Substitutions in a minibinder against a JAB domain-containing protein

The target was a JAB domain-containing protein from Bacillales.

Target sequence: MTTLYLTETAWSQIRRAVGHYPELETGGILLGYKQDANSWIITFASEPGPNALRMQHSILFDDNYLHRIIKRKTRPNSKIQYIGDWHSHTMPRLTPSRTDKNTFVQKSNQNEYRSNSPIMLIVGYNRQKQLMARGYFLEKGIRSFSKIEVQTSQAAQ

Starting binder sequence: SKEELLEIIIKKRAGEEKDFLVIHSLRVEAIEAGSEELLATVKEMGDRLAERMLDLIDLVDEWRNM

Modelled complex:
């Protein structure tokens, strides 16, 4: 069983970003760490950057801005690293498109976005206006997380 | 104080979010018009906003550590 955890801070960042663009795709990068073989923790989620282009069914990120976030918030040997991307869908379906899959793999090979076990988080509203999420990770192909859990505890990390 | 810093952060974030929407709207217009000159102007506006957004990230980190 593989579990993707988000801190309340990271989830709030995603909810706020999606709320500003309900009819367009938005997204950004994820910072955090792989806790063990079966769990990842997201501690920070960015917006896509001021030069991003948001469209109804796609988003182009502002790579220069995102690279600067990574440099600002991480060090080569720190616990917190770039671990992947998130984006929203404007439709209830949270499975990745072919383009999503290709971007996920391509971006994981770039030096500024390199991660040993990168993740992709897809979010979207259901019919009841609840924000839902599906998570994926790259290990010999694209695999789904069994569980996504928002940490509600204020305990120190 | 931490509460005073939070109010500053909230204000700055709100202003940056408004600027985000303006820049995005102008980018869409520039693309639709096929205007390389307007695209370049919008890019400069975005780069300046990026500096403010990165500074705000540092301010939030400071707030969390108080």
């Amino acid at each position: 069983m593989t579990t993707l955890y988000l801190t309340e801070t990271a989830w709030s960042q995603i909810r706020r970003a999606v709320g500003h663009y309900p009819e367009l795709e938005t997204g950004g990068i994820l910072l955090g760490y792989k806790q063990d073989a079966n769990s990842w923790i997201i501690t920070f989620a960015s917006e896509p950057g001021p030069n991003a282009l948001r469209m109804q069914h796609s988003i182009l990120f502002d790579d220069n801005y995102l690279h600067r976030i990574i440099k600002r918030k991480t060090r080569p040997n720190s616990k917190i690293q770039y671990i992947g991307d998130w984006h929203s869908h404007t439709m209830p379906r949270l499975t990745p498109s072919r383009t999503d899959k290709n971007t996920f793999v391509q971006k994981s090979n770039q030096n500024e976005y390199r991660s040993n076990s990168p993740i992709m988080l897809i979010v979207g509203y259901n019919r009841q206006k609840q924000l839902m999420a599906r998570g994926y990770f790259l290990e010999k192909g694209i695999r789904s997380f069994s569980k996504i859990e928002v940490q509600t505890s204020q305990a120190a990390q | 104080s931490k509460e005073e810093l939070l109010e500053i952060i909230i204000k700055k974030r709100a202003g940056e979010e408004k600027d985000f929407l303006v820049i995005h709207s102008l980018r869409v217009e520039a693309i639709e018009a096929g205007s390389e000159e307007l695209l370049a102007t919008v890019k400069e506006m975005g780069d300046r906003l990026a500096e403010r957004m990165l500074d705000l990230i540092d301010l939030v980190d400071e707030w969390r550590n108080m």

Binding was never measured, and all structures and outcomes here are computed predictions.

The first mutant, E51->R + D55->V, replaced binder residues that formed salt bridges with target R68 and R72, respectively. It was predicted to be a far worse binder than the starting design. It could not be placed reliably on the target, plausibly because both acids were gone and a positive charge now faced target R68.

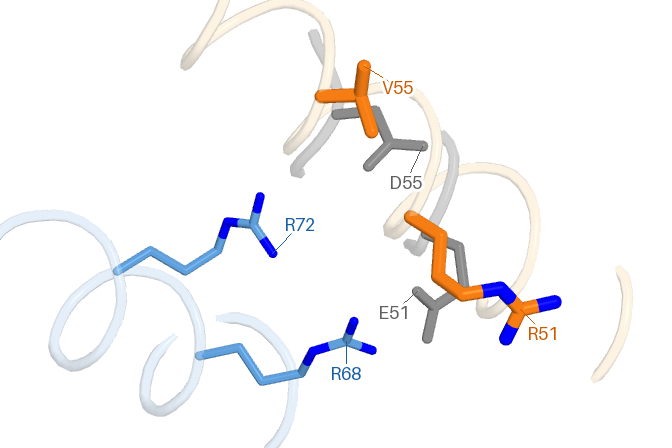
E51->R + D55->V near target R68 and R72, with old side chains gray, new ones orange and target residues blue. The close-ups each come from a single predicted structure, whose polar contacts are dashed; the text counts only contacts that most of the models share.

In H24->A + M53->W + I57->Y, the old histidine had contacted target R54, the methionine target P50 and Y65, and the isoleucine target I69 and K73. Applied to the running best, still the starting design, the set strongly disfavored predicted binding. A24 only grazed target Y21, while both aromatics hydrogen-bonded to target E47. Their bulk may have disturbed nearby packing, as binder L49 lost target P50.

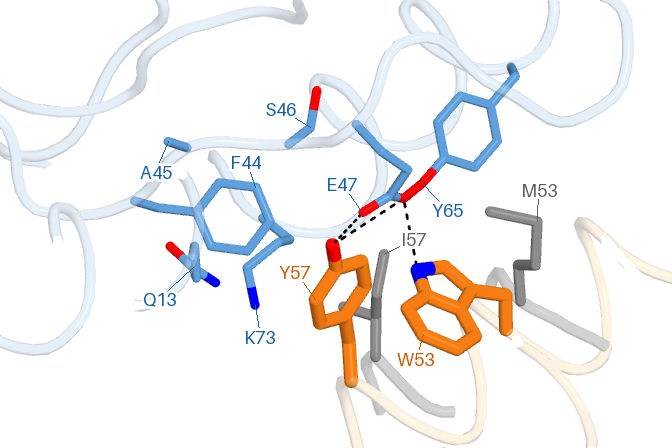
I57->Y + M53->W with target F44, E47, Y65 and K73.

A50->F + R64->H changed an alanine resting on target P50 and an arginine brushing target T9. With this pair, the modelled binder gripped the target far less well. F50 reached target P50, N64, Y65 and R68, but binder L54 lost target I69, suggesting that the ring wedged the surfaces apart.

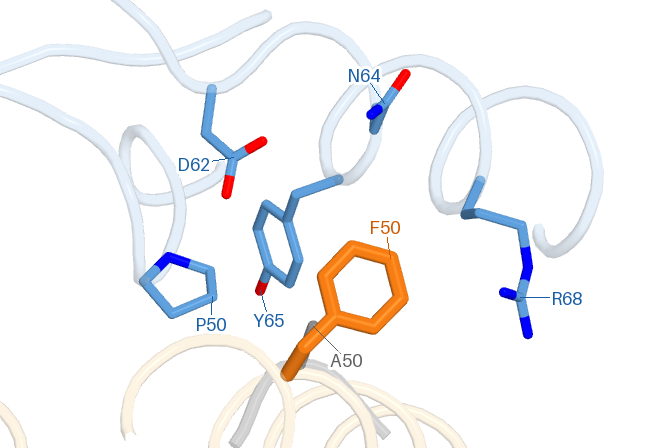
A50->F with target P50, N64, Y65 and R68.

L21->K + S25->A + M53->I replaced a leucine against target Y21, a serine without a stable partner, and the methionine on target P50 and Y65. It left a weaker predicted binder. K21 only skimmed target H20 and Y21, A25 made no lasting contact, and I53 kept only target Y65. Reduced packing may have contributed, but no substitution was isolated.

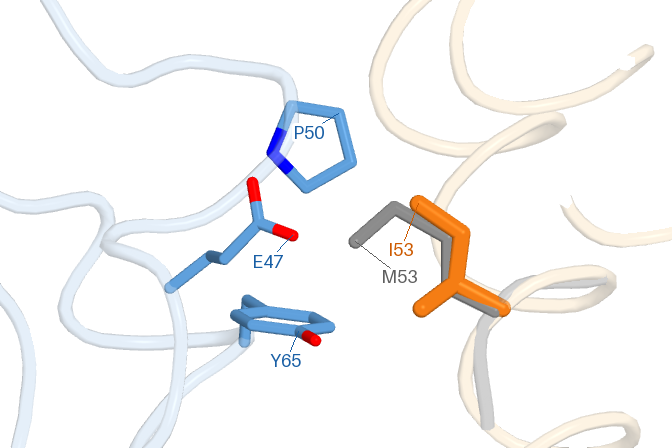
M53->I with target E47, P50 and Y65.

L21->F + M53->F put aromatic rings in place of the same leucine on target Y21 and methionine on target P50 and Y65. Computed affinity diminished versus the running best. F53 kept both partners, but F21 had none, and binder E17 and F20 lost some packing, hinting at a poorer fit of the first helix.

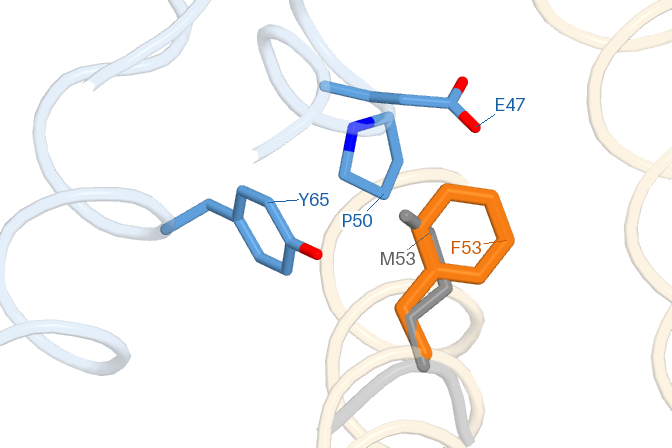
M53->F with target E47, P50 and Y65.

E7->K + R13->L changed a glutamate outside the interface and an arginine lying against target R16 despite their like charges. The binder with this pair was a much weaker predicted hit than the running best. Neither new residue engaged the target. The arginine's packing may have outweighed its repulsion, although the charge reversal at binder position 7 could also have mattered.

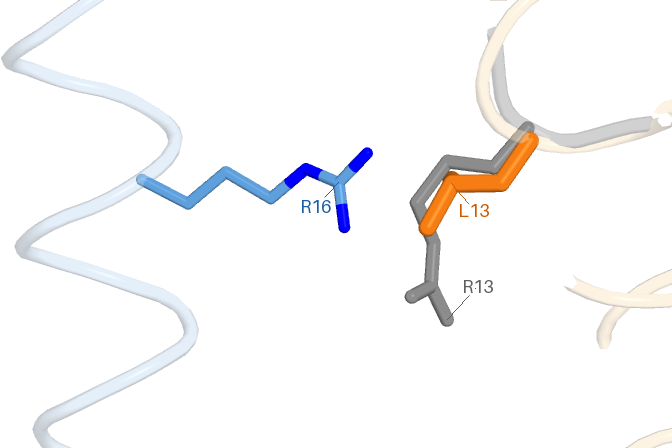
R13->L with target R16.

L21->K + M53->R introduced positive charges where the binder had touched target Y21, P50 and Y65. This mutant was predicted to bind better and became the running best. K21 lay against target Y21 and hydrogen-bonded to the target H20 backbone, while R53 kept target Y65 and formed a salt bridge with target E47. Long side chains that pack with their stems and bond with their tips may have suited these sites, though neither substitution was tested alone.

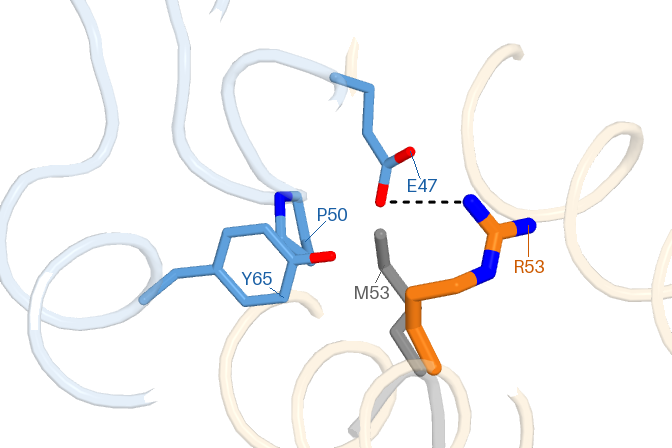
M53->R with target E47, P50 and Y65.

K21->I + L49->V + E51->Q altered the lysine on target H20 and Y21, a leucine on target P50, and the glutamate paired with target R68. Applied to the running best, it strongly disfavored modelled binding. I21 scarcely reached target Y21, V49 kept target P50, and Q51 hydrogen-bonded to target R68. Trading a salt bridge for a neutral hydrogen bond was one plausible cost.

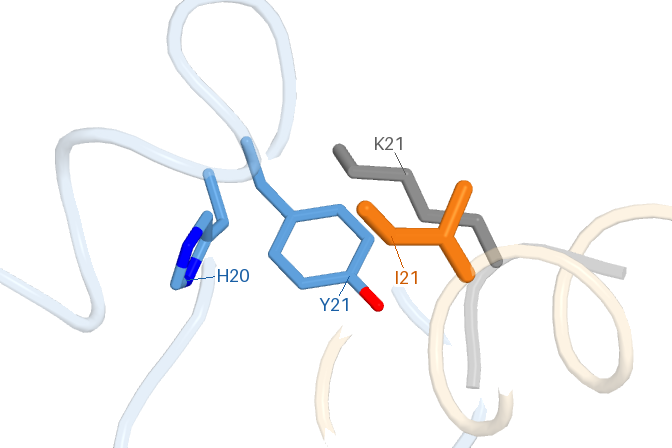
K21->I with target H20 and Y21.

H24->Q + R53->I replaced the histidine bonded to the target R54 backbone and the arginine on target E47 and Y65. With these, the binder was predicted to grip about as well, and the running best was kept. Q24 merely brushed target P50, I53 rested on target P50 and Y65, and binder K43 and I57 gained target N51 and F44, respectively. These gains may have offset the lost polar contacts.

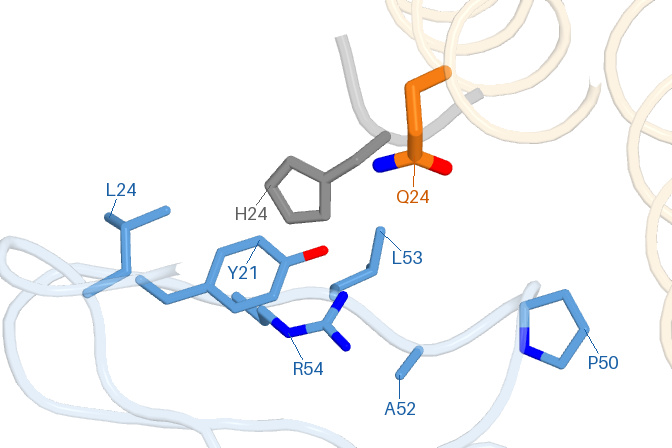
H24->Q with target Y21, P50 and R54.

R27->S + D47->L removed two hydrogen-bond partners of target N51, of which the arginine also bonded to the target P50 backbone. The pair left a far weaker predicted binder. No dependable binding arrangement emerged, suggesting that this polar network anchored the binder on the target loop.

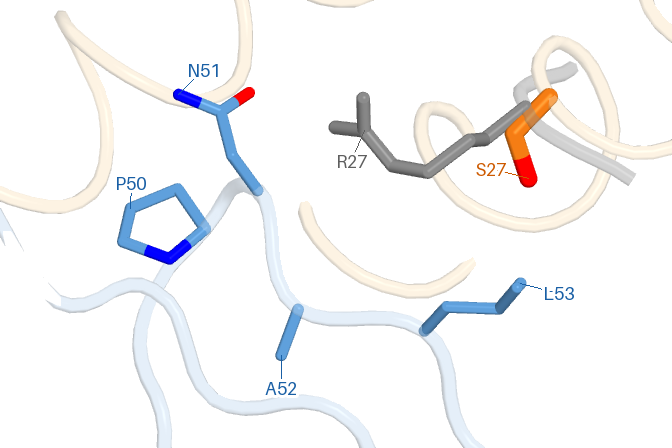
R27->S laid onto the earlier design's pose, with target P50, N51, A52 and L53.

I57->D + D58->W changed an isoleucine against target I69 and an aspartate paired with target R72. Expected affinity fell sharply versus the running best. D57 formed a salt bridge with target K73, while W58 hardly reached target R72. The new ion pair apparently could not replace both the old one and the hydrophobic contact.

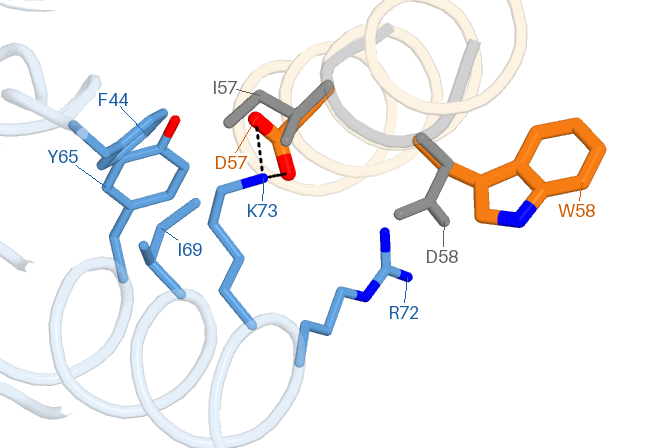
I57->D + D58->W with target F44, I69, R72 and K73.

K21->H + D61->W replaced the lysine on target H20 and Y21 and the aspartate paired with target K73. This binder was a far weaker computed hit than the running best. H21 packed against and hydrogen-bonded to both target rings, but W61 found no steady partner and binder H24 lost its bond to the target R54 backbone. The missing salt bridge was a likely contributor.

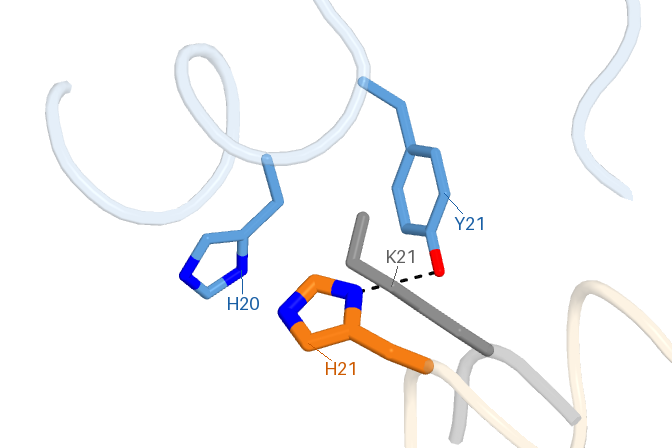
K21->H with target H20 and Y21.

R48->K + V60->A + N65->A changed residues of the binder's second helix that had no persistent target contact. The mutant was predicted to be a better binder and became the running best. The new residues also stayed off the target, although binder I57 gained packing on target F44. The contacts did not clearly explain the improvement.

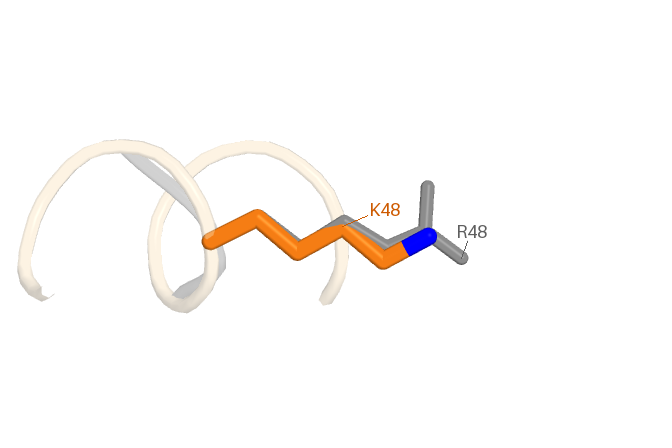
R48->K, with no target residue close enough to be drawn.

E51->W + D58->Q + D61->Q neutralized the acids paired with target R68, R72 and K73. Applied to the running best, it heavily disfavored predicted binding. The binder had no reliable placement, consistent with a need for negative charge opposite this basic target helix, though the tryptophan's bulk may also have interfered.

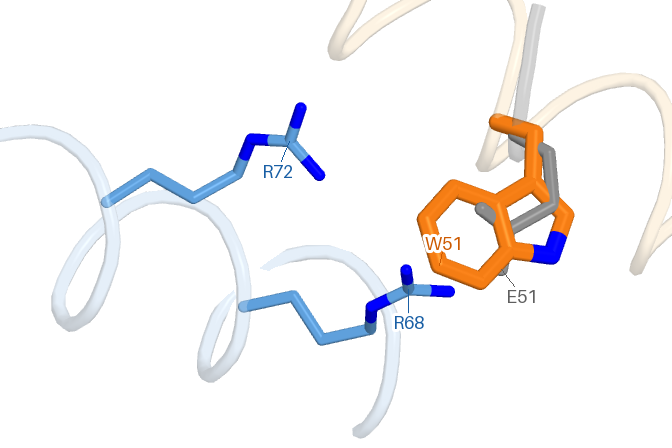
E51->W laid onto the earlier design's pose, with target R68 and R72.

R27->M + A50->G replaced the arginine engaging the target loop from P50 to L53 and the alanine on target P50. With these, the modelled binder gripped the target much worse. Neither new residue held a contact, and the binder shifted position. Methionine cannot reproduce arginine's hydrogen bonds and glycine tends to destabilize helices, so either could have contributed.

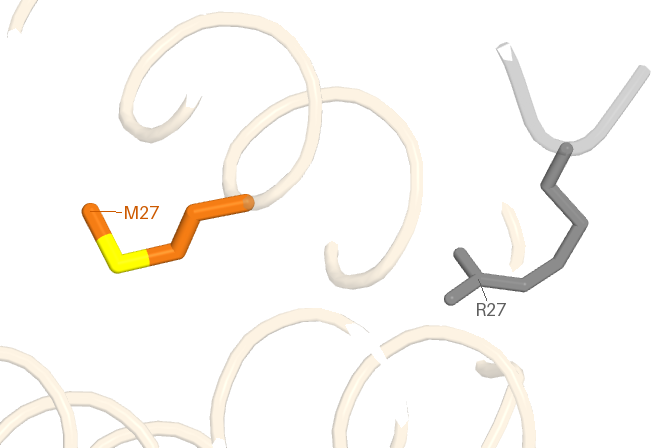
R27->M with the old binder laid onto the new pose and no target residue close enough to be drawn.

F20->D + S25->A changed a phenylalanine on target P50 and the serine outside the interface. The pair left a stronger predicted binder, which became the running best. D20 formed a salt bridge with target R54, hydrogen-bonded to target Y21 and lay against target H20. These contacts probably outweighed its proximity to acidic target E47. A25 had no steady partner, though an indirect contribution remained possible.

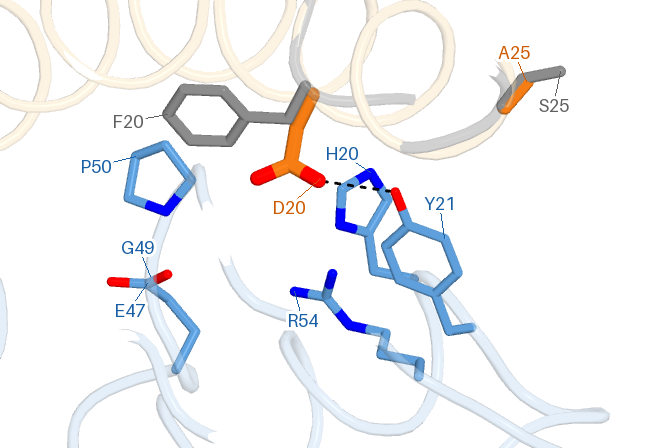
F20->D + S25->A with target H20, Y21, E47, P50 and R54.

K21->A + R53->M + R64->E replaced the lysine on target H20 and Y21, the arginine on target E47 and Y65, and an arginine grazing target T9 and Q13. Predicted affinity was roughly retained, and the running best stood. A21 kept a backbone hydrogen bond to target Y21, M53 lay against target E47, P50 and Y65, and E64 had no stable contact. Packing at binder position 53 seemed able to stand in for the salt bridge.

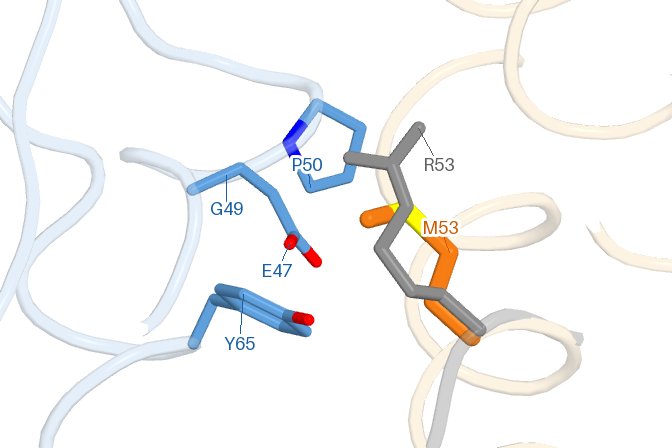
R53->M with target E47, G49, P50 and Y65.

H24->W + R27->V + G46->Y changed the histidine on target Y21 and R54, the arginine bonded to target P50, N51 and A52, and a glycine just reaching target P50 and N51. This binder was a far weaker predicted hit than the running best. No trustworthy complex was obtained, perhaps because the loop's hydrogen-bond partner was removed while large rings were crowded beside it.

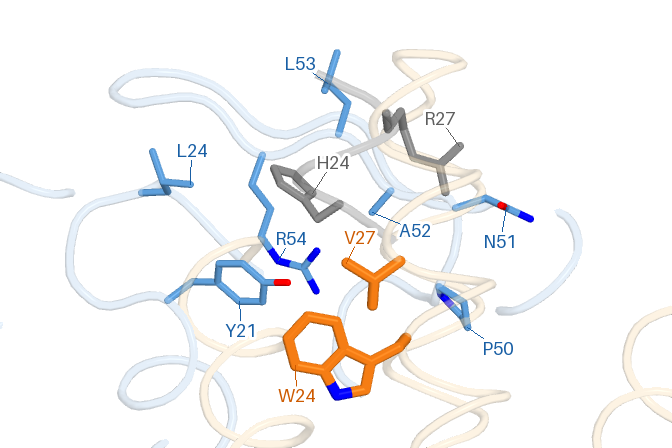
H24->W + R27->V laid onto the earlier design's pose, with target Y21, P50, N51 and R54.

K21->L + R53->Q removed the charges of the lysine on target H20 and Y21 and the arginine on target E47 and Y65. The change was predicted to be about neutral and was not carried forward. L21 rested on target Y21, while Q53 contacted target P50 and hydrogen-bonded to target Y65, suggesting that neither positive charge was essential.

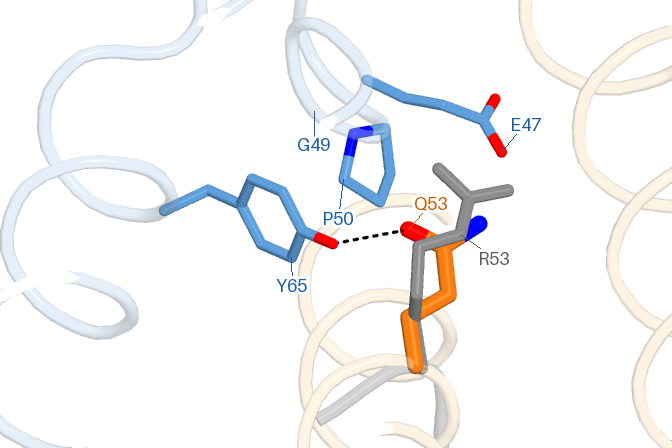
R53->Q with target E47, G49, P50 and Y65.

The best design overall carried F20->D + L21->K + S25->A + R48->K + M53->R + V60->A + N65->A. It was predicted to bind far better than the starting design, with a confidently modelled interface.

Final binder sequence: SKEELLEIIIKKRAGEEKDDKVIHALRVEAIEAGSEELLATVKEMGDKLAERRLDLIDLADEWRAM

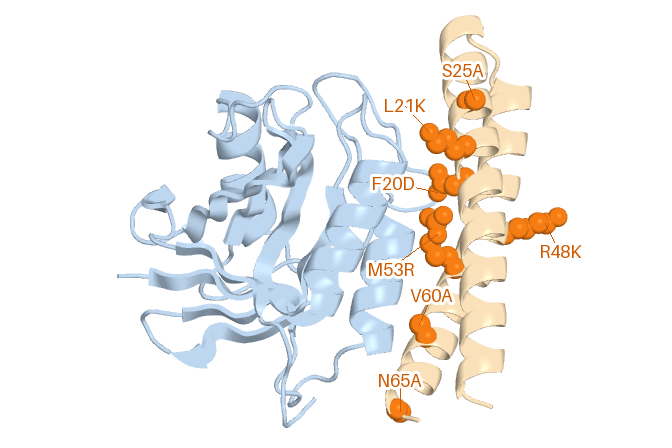
The final complex, with the target pale blue, the binder pale orange and side chains that differ from the start as orange spheres.

Overall, the predictions favored an acidic face on the binder's second helix, with E51, D55, D58 and D61 opposite target R68, R72 and K73, together with binder R27 and D47 hydrogen-bonding to the target loop around N51. Every mutant that replaced one of these residues fared far worse, although each carried more than one substitution. Alongside them, the favored binder had a small A50 over target P50 and aliphatic L54 and I57 against target Y65, I69 and F44.

On the binder's first helix, the predictions favored aspartate at position 20, facing target Y21 and R54 and introduced together with A25, and retention of R13 against target R16. Binder positions 21 and 53 were more permissive: lysine and arginine were kept, but alanine with methionine, or leucine with glutamine, did about as well while still touching target Y21 and Y65. The changes to avoid were neutralizing the acidic face, replacing binder R27, and adding large aromatic side chains at the interface, which appeared only in mutants predicted to bind worse.